The binder covers a mixed surface of loops, helices and short strands on a polymerase/histidinol phosphatase N-terminal domain-containing protein from Halobacteroidaceae, with basic and acidic patches among small and hydrophobic side chains. The structures are computed, and every verdict on binding comes from a prediction rather than a measurement.

The target reads: MTVDLHLHTTASDGSFTPEEVVNKASELGLQVIAITDHDTINGIEEAKLAALDKDLEIISGIELNTDLPDAEVHILGYYIDYKDIKFKNVLKELRNARYNRIKIMIKRLRNVGILINFNRVCEIAGKGALGRVHLAKAMIESGYVQKVSQAFEEYIGKGCPAYKKRYKLTPIEAIKLIKSVGGIPVLAHPALAKKDSLIPKLVEFGLEGIEVYHSEHDKYNEQYYSALAEEYELIKTGGSDCHGLNKVRTLIGTVEVPKKAIKELQRKHGLALV

The starting binder, a 73-residue miniprotein, reads: MKEEITEIIKEEFPNDIDVHIDLEYGSWEEIEDFLQVQLQQAVEAGDKERREIAASILRGVREIIREEARSAR

Predicted complex (target, then binder):
């Protein structure tokens, strides 16, 4: 167990800080890890700093959340240029998607005669995460509805005049984004995504790997996705998908990842630099 | 799983229900957003216990979102 290419920190939804992940990986004798937080690069610099006095390489990674009408698909990126300004701006825009959603909904409320000030909705939200409940409260204080249920049932609920679905990347957009910063796009935990029919199209748009080895993959999944990886000439990657303590111990380093995975990622990364 | 996660949220964040989250009309994605903020606030405060609670619930919420995405045909 010398490699773990799929790890989460407190930068997204893990309970270990980036430094804690690095320290635990070092204590376990891992040689290479990737920090792959959801939709953010914010944990990478802390992890790299924590590893300066350790025999541990930190790969700059990300796990981009993507949507299709009937699926949620995650795209891992490895060896990304996490300092690229355009990339940082796209990630900031993804994090701001909840604000943009509310702005659009306020605009749509105007079309039905309801005038709500966006800054007031933000004030109601305060340090909370801006959402439709705060918009409903602004509608109540402005006298357009009497209670939250009325706002949702008549105006801001799914299927109602002011409803706006939150923007998310498509899998193809995620692949293009990762490649735009020199990264290697890899399909995460395909057994959980359950969209194997999508794989040929993802390869057409530049997918370069598939996560064969994962804490949620059984031996059948590993054999099946290994065969698919060979058919499409995809790098076979793996990782624990650790999010922290799971009662007794951590998942860090618990998935056997062939050393070939990191060699192929390093080779591909070297080719992209030229 | 939805019922269990909902009860844990009521237990751990009782003062945020109907203020920052709506368990009846809101979406699981809005609950996810709230928990991400709670996690970041716990990290900033150095509150290890609250950090672990927020991350644990957030993982459960993300599982619910994933399952709902697979059911949306």
């Amino acid at each position: 167990m010398t490699v773990d290419l799929h790890l989460h920190t407190t930068a997204s939804d893990g309970s270990f800080t980036p430094e804690e992940v690095v320290n635990k990986a070092s204590e376990l004798g891992l040689q290479v890890i990737a920090i792959t937080d959801h939709d953010t690069i914010n944990g990478i610099e802390e992890a790299k700093l924590a590893a300066l006095d350790k025999d541990l390489e930190i790969i700059s990674g990300i796990e981009l959340n993507t949507d299709l009408p009937d699926a949620e698909v995650h795209i891992l990126g490895y060896y990304i240029d996490y300092k690229d300004i355009k990339f940082k701006n796209v990630l900031k825009e993804l994090r701001n998607a909840r604000y943009n959603r509310i702005k659009i909904m306020i605009k749509r409320l105007r079309n039905v005669g309801i005038l709500i000030n966006f800054n007031r909705v933000c004030e109601i939200a305060g340090k909370g995460a801006l959402g439709r409940v705060h918009l409903a409260k602004a509608m109540i204080e402005s006298g357009y509805v009497q209670k939250v249920s009325q706002a949702f049932e008549e105006y801001i609920g799914k299927g109602c005049p002011a409803y706006k679905k939150r923007y998310k990347l498509t899998p193809i957009e995620a692949i293009k984004l990762i490649k735009s910063v020199g990264g290697i796009p890899v399909l995460a935990h395909p057994a959980l995504a359950k969209k194997d029919s999508l794989i040929p199209k993802l390869v057409e748009f530049g997918l370069e790997g598939i996560e064969v080895y994962h804490s949620e993959h059984d031996k059948y999944n590993e054999q099946y996705y290994s065969a698919l990886a060979e058919e499409y000439e995809l790098i076979k990657t793996g990782g624990s998908d650790c999010h922290g303590l799971n009662k007794v111990r951590t998942l860090i380093g618990t998935v056997e990842v062939p050393k070939k995975a990191i060699k192929e990622l390093q080779r591909k990364h070297g080719l992209a630099l030229v | 799983m939805k019922e269990e996660i909902t009860e844990i949220i009521k237990e751990e964040f009782p003062n945020d229900i109907d203020v920052h989250i709506d368990l009846e009309y809101g979406s699981w994605e809005e609950i996810e957003d709230f928990l991400q903020v709670q996690l970041q606030q716990a990290v900033e405060a150095g509150d290890k216990e609250r950090r672990e609670i927020a991350a644990s619930i957030l993982r459960g919420v993300r599982e619910i979102i994933r399952e709902e995405a697979r059911s949306a045909r």

Each mutant is compared with the parent, the best design so far. Substitutions are always in the binder, and the residues they touch belong to the target.

What do glutamate 52 to valine and alanine 72 to arginine do to affinity? Both old residues lie in helix 4, grazing the target's Ser15 and Pro69 respectively. Predicted affinity drops sharply. No reliable pose emerges, and such light contacts do not explain why.

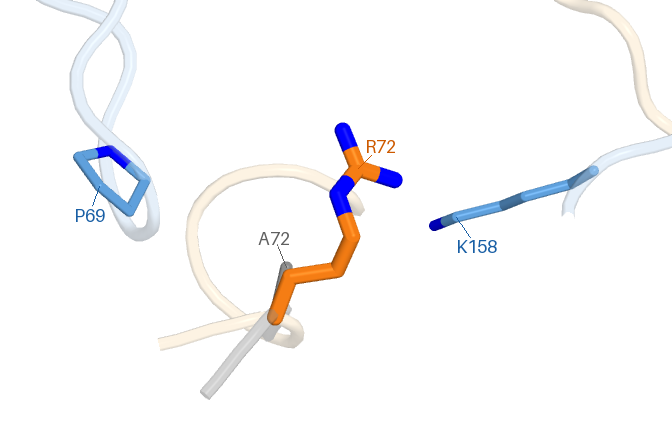
Alanine 72 to arginine on the parent's pose near Pro69 and Lys158, with the old side chain gray, the new one orange and target residues blue. Dashes in these pictures mark polar contacts in a single prediction; the text goes by what most predictions agree on, which may be fewer bonds.

Do serine 27 to phenylalanine, glutamate 30 to leucine and isoleucine 65 to serine help or hinder? Glu30, in helix 3, forms salt bridges with the target's Arg101 and Arg132 and hydrogen-bonds to the latter's backbone. Ser27 brushes Arg132, and Ile65 brushes Glu72. They are a large predicted liability, leaving the placement uncertain. Leucine cannot pair with arginines, which may be the main cost.

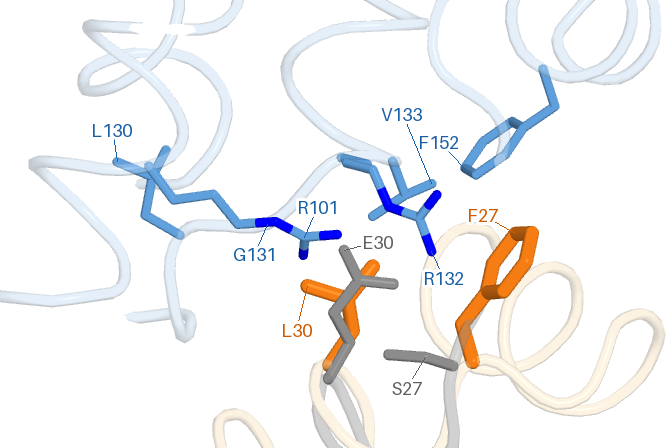
Glutamate 30 to leucine and serine 27 to phenylalanine on the parent's pose near Arg101 and Arg132.

Does binding rise after glutamate 30 to lysine, alanine 69 to valine and alanine 72 to glycine? Glu30 holds the two arginines, Ala69 rests on the target's Ala71 and Glu72, and Ala72 grazes Pro69. No, predicted binding falls steeply, with no dependable pose. Lysine probably repels the arginines, and glycine may loosen the helix.

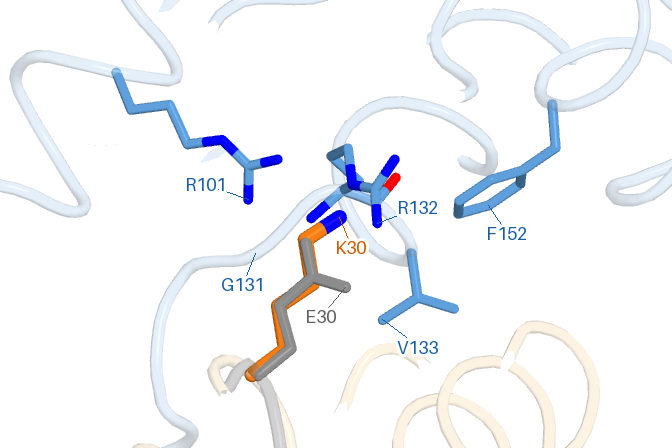
Glutamate 30 to lysine on the parent's pose near Arg101 and Arg132.

Is the effect of valine 19 to isoleucine and glutamine 40 to lysine positive, negative or null? Val19's backbone hydrogen-bonds to the target's His134, while Gln40 skims Thr10. It is strongly negative in the prediction, and the binder finds no convincing position. The old contacts offer no clear reason.

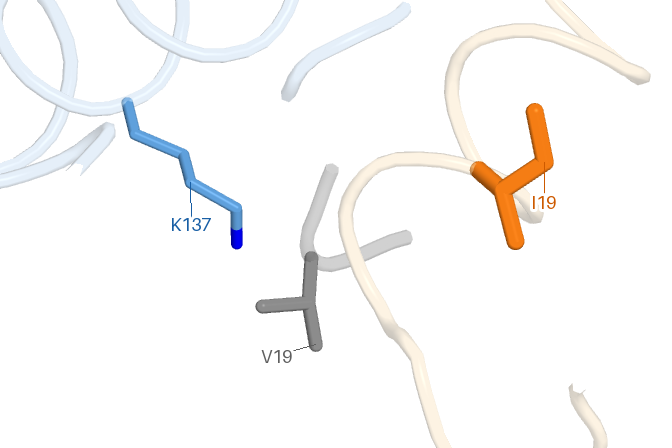
Valine 19 to isoleucine on the parent's pose near Lys137.

How do alanine 45 to glutamate and alanine 69 to lysine change affinity? Ala45, in helix 3, has no lasting contact, and Ala69 lies against the target's Ala71 and Glu72. They raise predicted affinity, and this mutant becomes the parent. Glu45 stays clear, while Lys69 forms a salt bridge with Asp67, a plausible gain despite the target's nearby Lys168. The binder's Asp18 also trades a backbone bond to Lys137 for a salt bridge.

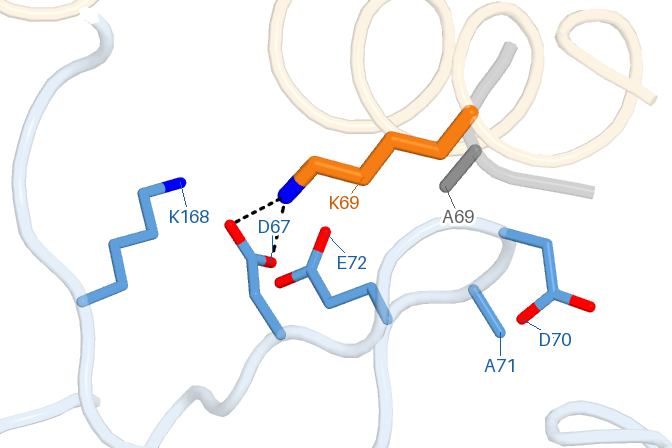
Alanine 69 to lysine near Asp67, Ala71 and Lys168.

Are valine 43 to histidine and serine 56 to alanine an improvement or a liability? Val43 leans on the target's Thr10, and Ser56 touches nothing consistently. They are a heavy liability in the model. Ala56 makes no steady contact either, and His43 meets Thr17 instead of Thr10, perhaps because its ring fits valine's spot poorly.

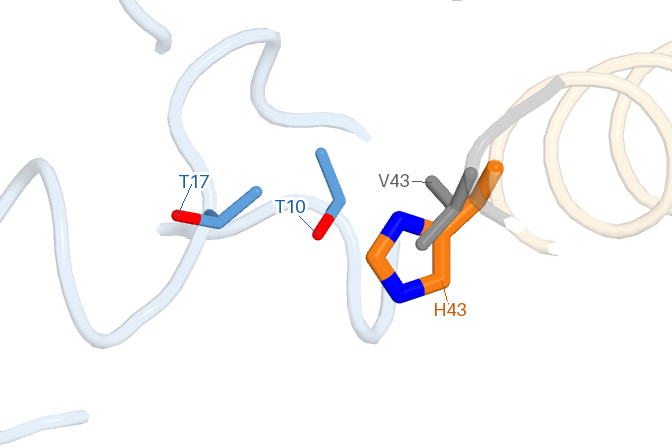
Valine 43 to histidine near Thr10 and Thr17.

Is binding stronger after tyrosine 25 to arginine and glutamine 36 to tryptophan? Tyr25, in helix 2, sits against the target's Val148, Ser149 and Phe152, and Gln36 hydrogen-bonds to the backbone of Ser12. No, it is predicted to be far weaker, and the pose is uncertain. Arginine probably suits that largely hydrophobic patch badly, and tryptophan may crowd the loop.

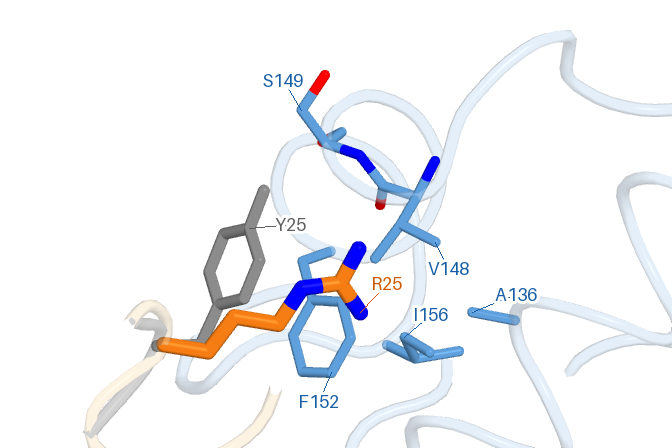
Tyrosine 25 to arginine on the parent's pose near Val148, Ser149 and Phe152.

Which way does affinity move with leucine 58 to methionine, arginine 70 to histidine and alanine 72 to arginine? Along helix 4, Leu58 touches the target's Asp13, Arg70 bonds to the backbone of Leu192, and Ala72 has no steady partner. The predicted effect is positive, making this the new parent. Met58 keeps the Asp13 contact, and His70 settles against Lys194, where a mostly neutral ring may sit more easily than a positive charge. Arg72 is tolerated despite approaching the target's Lys158.

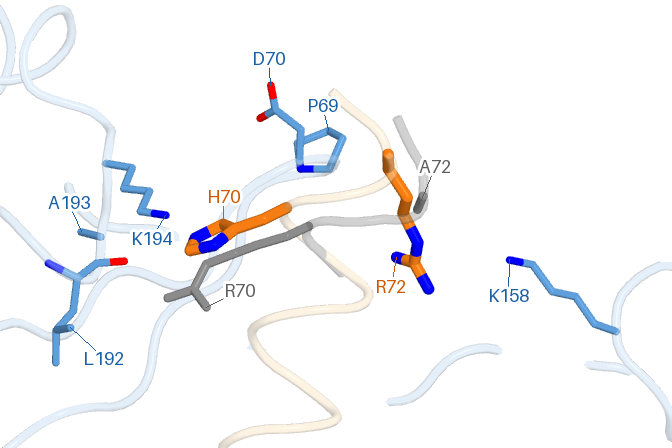
Arginine 70 to histidine and alanine 72 to arginine near Lys158, Leu192 and Lys194.

What happens to affinity with glutamate 52 to isoleucine, arginine 62 to lysine and histidine 70 to arginine? Glu52 touches the target's Ser15 and Leu245, Arg62 pairs with Asp13 and hydrogen-bonds to His38, and His70 rests on Lys194. Computed affinity goes down. Ile52 only grazes its neighbors, Lys62 keeps the salt bridge but loses His38, and Arg70 regains Leu192 while bringing positive charge near Lys194. Any of these could contribute.

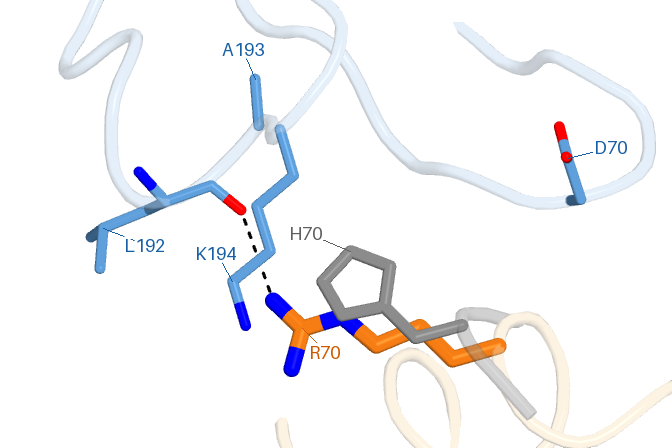
Histidine 70 to arginine near Leu192 and Lys194.

Do isoleucine 21 to methionine, glutamate 30 to valine and glutamate 52 to glutamine improve binding? Ile21 nestles against the target's Val133 and Val148, Glu30 bridges the arginines, and Glu52 meets Ser15 and Leu245. They are predicted to harm it badly, and no trustworthy pose results. Losing Glu30's charge is again the likeliest cause.

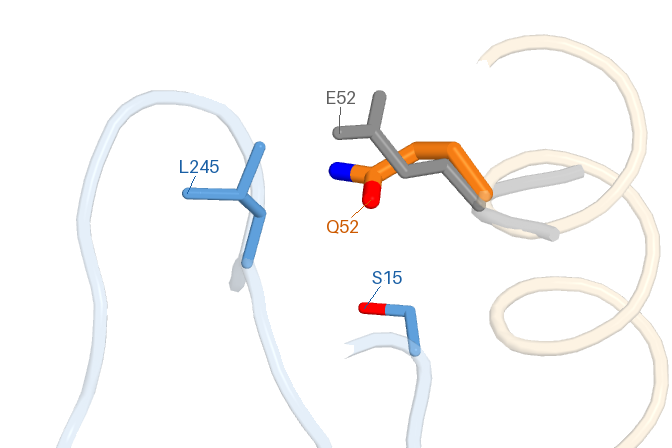
Glutamate 52 to glutamine on the parent's pose near Ser15 and Leu245.

Does binding increase after glutamine 41 to methionine and arginine 66 to lysine? Gln41 only skims the target's Lys127, and Arg66 skims Glu72 and Leu192. No, modelled binding plunges, and the placement becomes unreliable. These faint contacts cannot account for it.

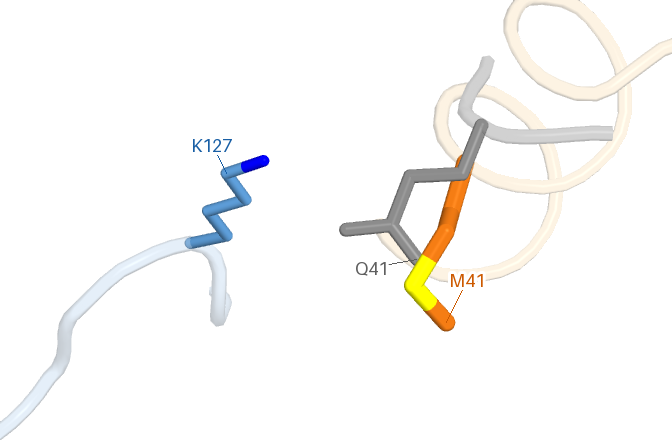
Glutamine 41 to methionine on the parent's pose near Lys127.

Is the effect of isoleucine 8 to arginine and glutamate 52 to valine positive or negative? Ile8, in helix 1, has no steady target contact, while Glu52 touches Ser15 and Leu245. The prediction is negative. Arg8 gains no partner and Val52 keeps only Ser15, while the binder's Leu39 and Val43 lose their contacts. The new residues may disturb how the helices sit.

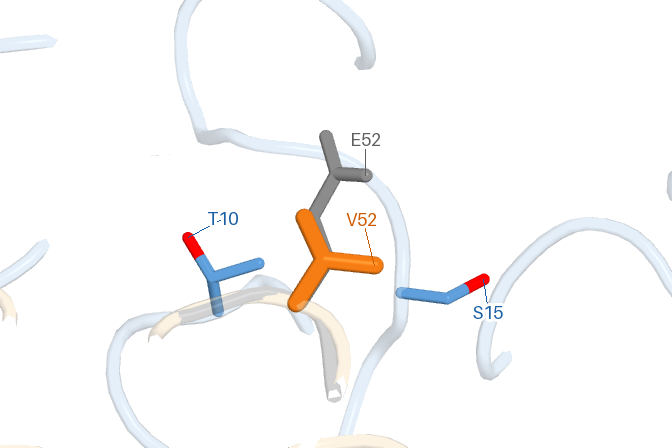
Glutamate 52 to valine near Thr10 and Ser15, with the parent laid onto the new pose.

What do valine 43 to histidine and histidine 70 to arginine do to affinity? The old residues lie against the target's Thr10 and Lys194 respectively. They lower predicted affinity. His43 touches both Thr10 and Thr17, and Arg70 bonds to Leu192's backbone while pressing on Lys194. Added contacts may not offset a bulky ring or charge repulsion.

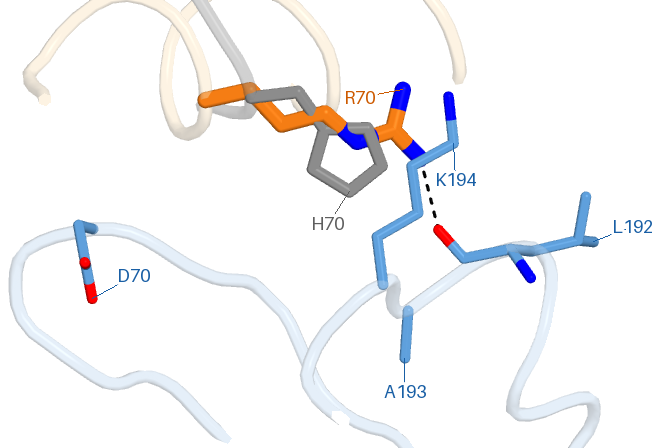
Histidine 70 to arginine near Leu192, Ala193 and Lys194.

Are aspartate 22 to alanine and arginine 59 to histidine a help or a handicap? Asp22 rests on the target's Val133, and Arg59 brushes His243 and Leu245. They improve predicted binding, and the mutant takes over as parent. Ala22 only grazes Val133, and His59 only His243. New contacts do not explain the gain, though shedding unpaired charges beside hydrophobic residues might.

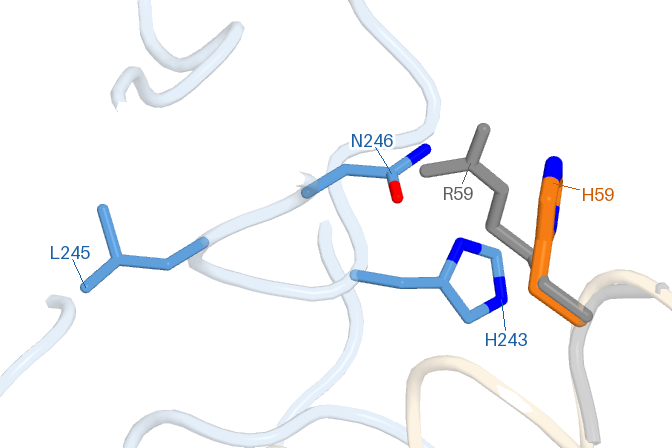
Arginine 59 to histidine near His243 and Leu245.

Does binding rise with aspartate 18 to tyrosine, glutamate 29 to methionine and isoleucine 65 to arginine? Asp18 touches the target's Val133, hydrogen-bonds to His134 and pairs with Lys137. Glu29 grazes Arg166, and Ile65 grazes Glu72. No, it falls a long way in the prediction. Met29 lies against Arg166, but Tyr18 loses both polar links and Arg65 approaches the target's Lys168, both likely costs.

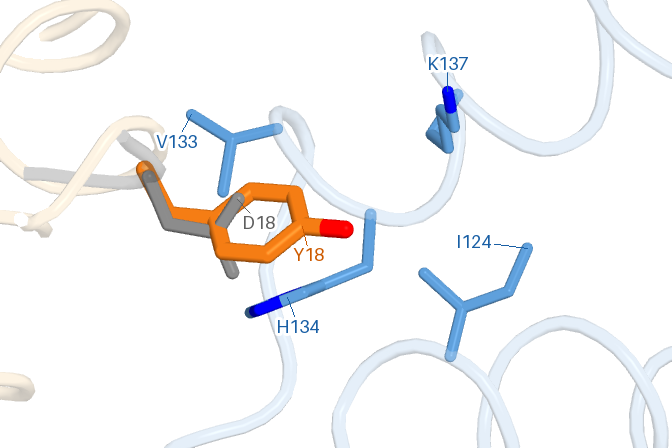
Aspartate 18 to tyrosine near Val133, His134 and Lys137.

Is the effect of glutamate 52 to valine, arginine 62 to tyrosine and lysine 69 to phenylalanine favorable or unfavorable? Glu52 touches the target's Ser15, Arg62 binds Asp13 and His38, and Lys69 pairs with Asp67. The computed effect is strongly negative. Val52 still meets Ser15 and both rings lie against the target, but the salt bridges and the His38 hydrogen bond vanish. Packing alone seems a poor substitute beside these aspartates.

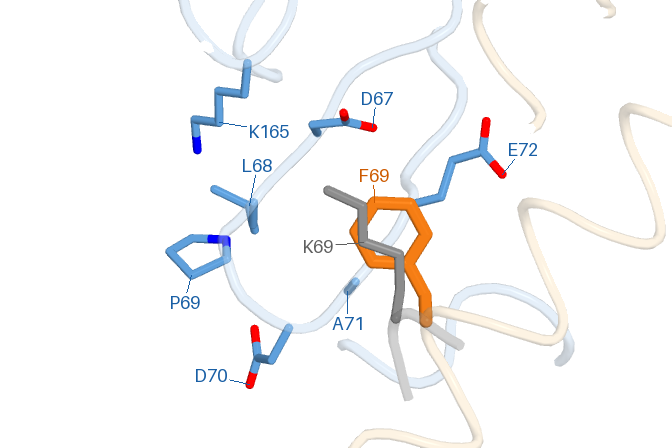
Lysine 69 to phenylalanine near Asp67, Ala71 and Glu72.

How does affinity respond to aspartate 18 to glutamate, leucine 39 to isoleucine and arginine 73 to lysine? Asp18 links to the target's His134 and Lys137, Leu39 touches Asp13, and the terminal Arg73 touches Asp70. Predicted affinity is much lower. Ile39 and Lys73 keep their partners, with Ile39 adding Thr10. Glu18 retains His134 but loses the Lys137 salt bridge, suggesting that length matters as well as charge.

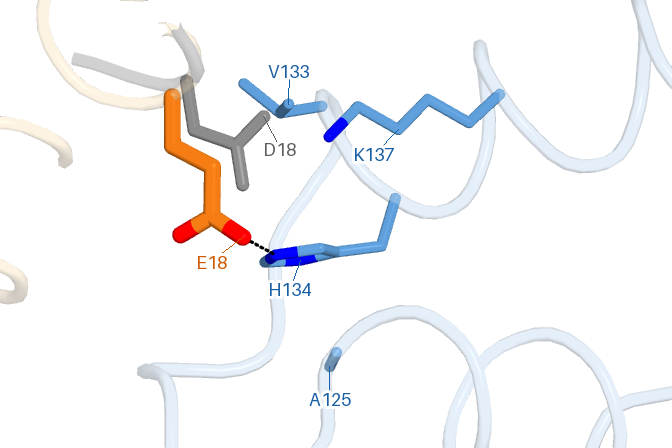
Aspartate 18 to glutamate near His134 and Lys137.

The best design, predicted to bind far better than the start and with a confident interface, reads: MKEEITEIIKEEFPNDIDVHIALEYGSWEEIEDFLQVQLQQAVEEGDKERREIAASIMHGVREIIREEKHSRR

It carries alanine 45 to glutamate, alanine 69 to lysine, leucine 58 to methionine, arginine 70 to histidine, alanine 72 to arginine, aspartate 22 to alanine and arginine 59 to histidine. These arrive in groups, so none earns individual credit.

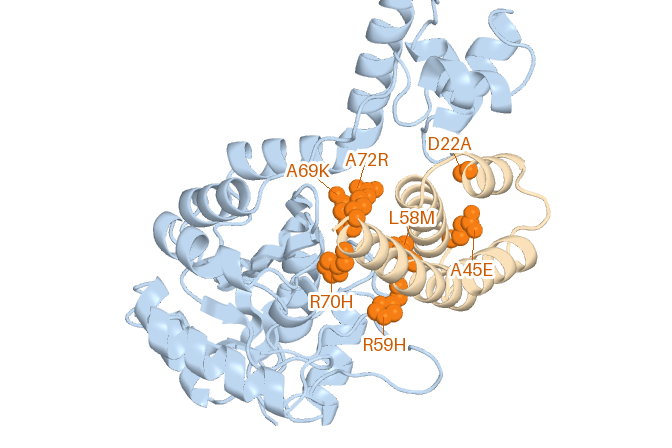
The final complex, with the target pale blue, the binder pale orange and side chains that differ from the start as orange spheres.

The predictions favor a binder that answers this target's charges with partners of the right reach. On the basic side, that means Glu30 for the target's Arg101 and Arg132, the short Asp18 for His134 and Lys137, and Asp33 for Arg166. On the acidic side, it means Arg62 for the target's Asp13 and His38, Lys69 for Asp67, and Arg51 for Glu20, although Asp33 and Arg51 are never varied. The binder's Ile21 and Tyr25 supply hydrophobic cover around the target's Val133, Val148 and Phe152, and the compact Val43 suits Thr10.

The predictions also favor histidine over arginine at binder position 70, beside the target's Lys194, and keeping Glu52, since every mutant that replaces it fares worse. They argue against trading salt bridges for hydrophobic bulk, and against assuming that a conservative substitution or a lightly touching position is safe.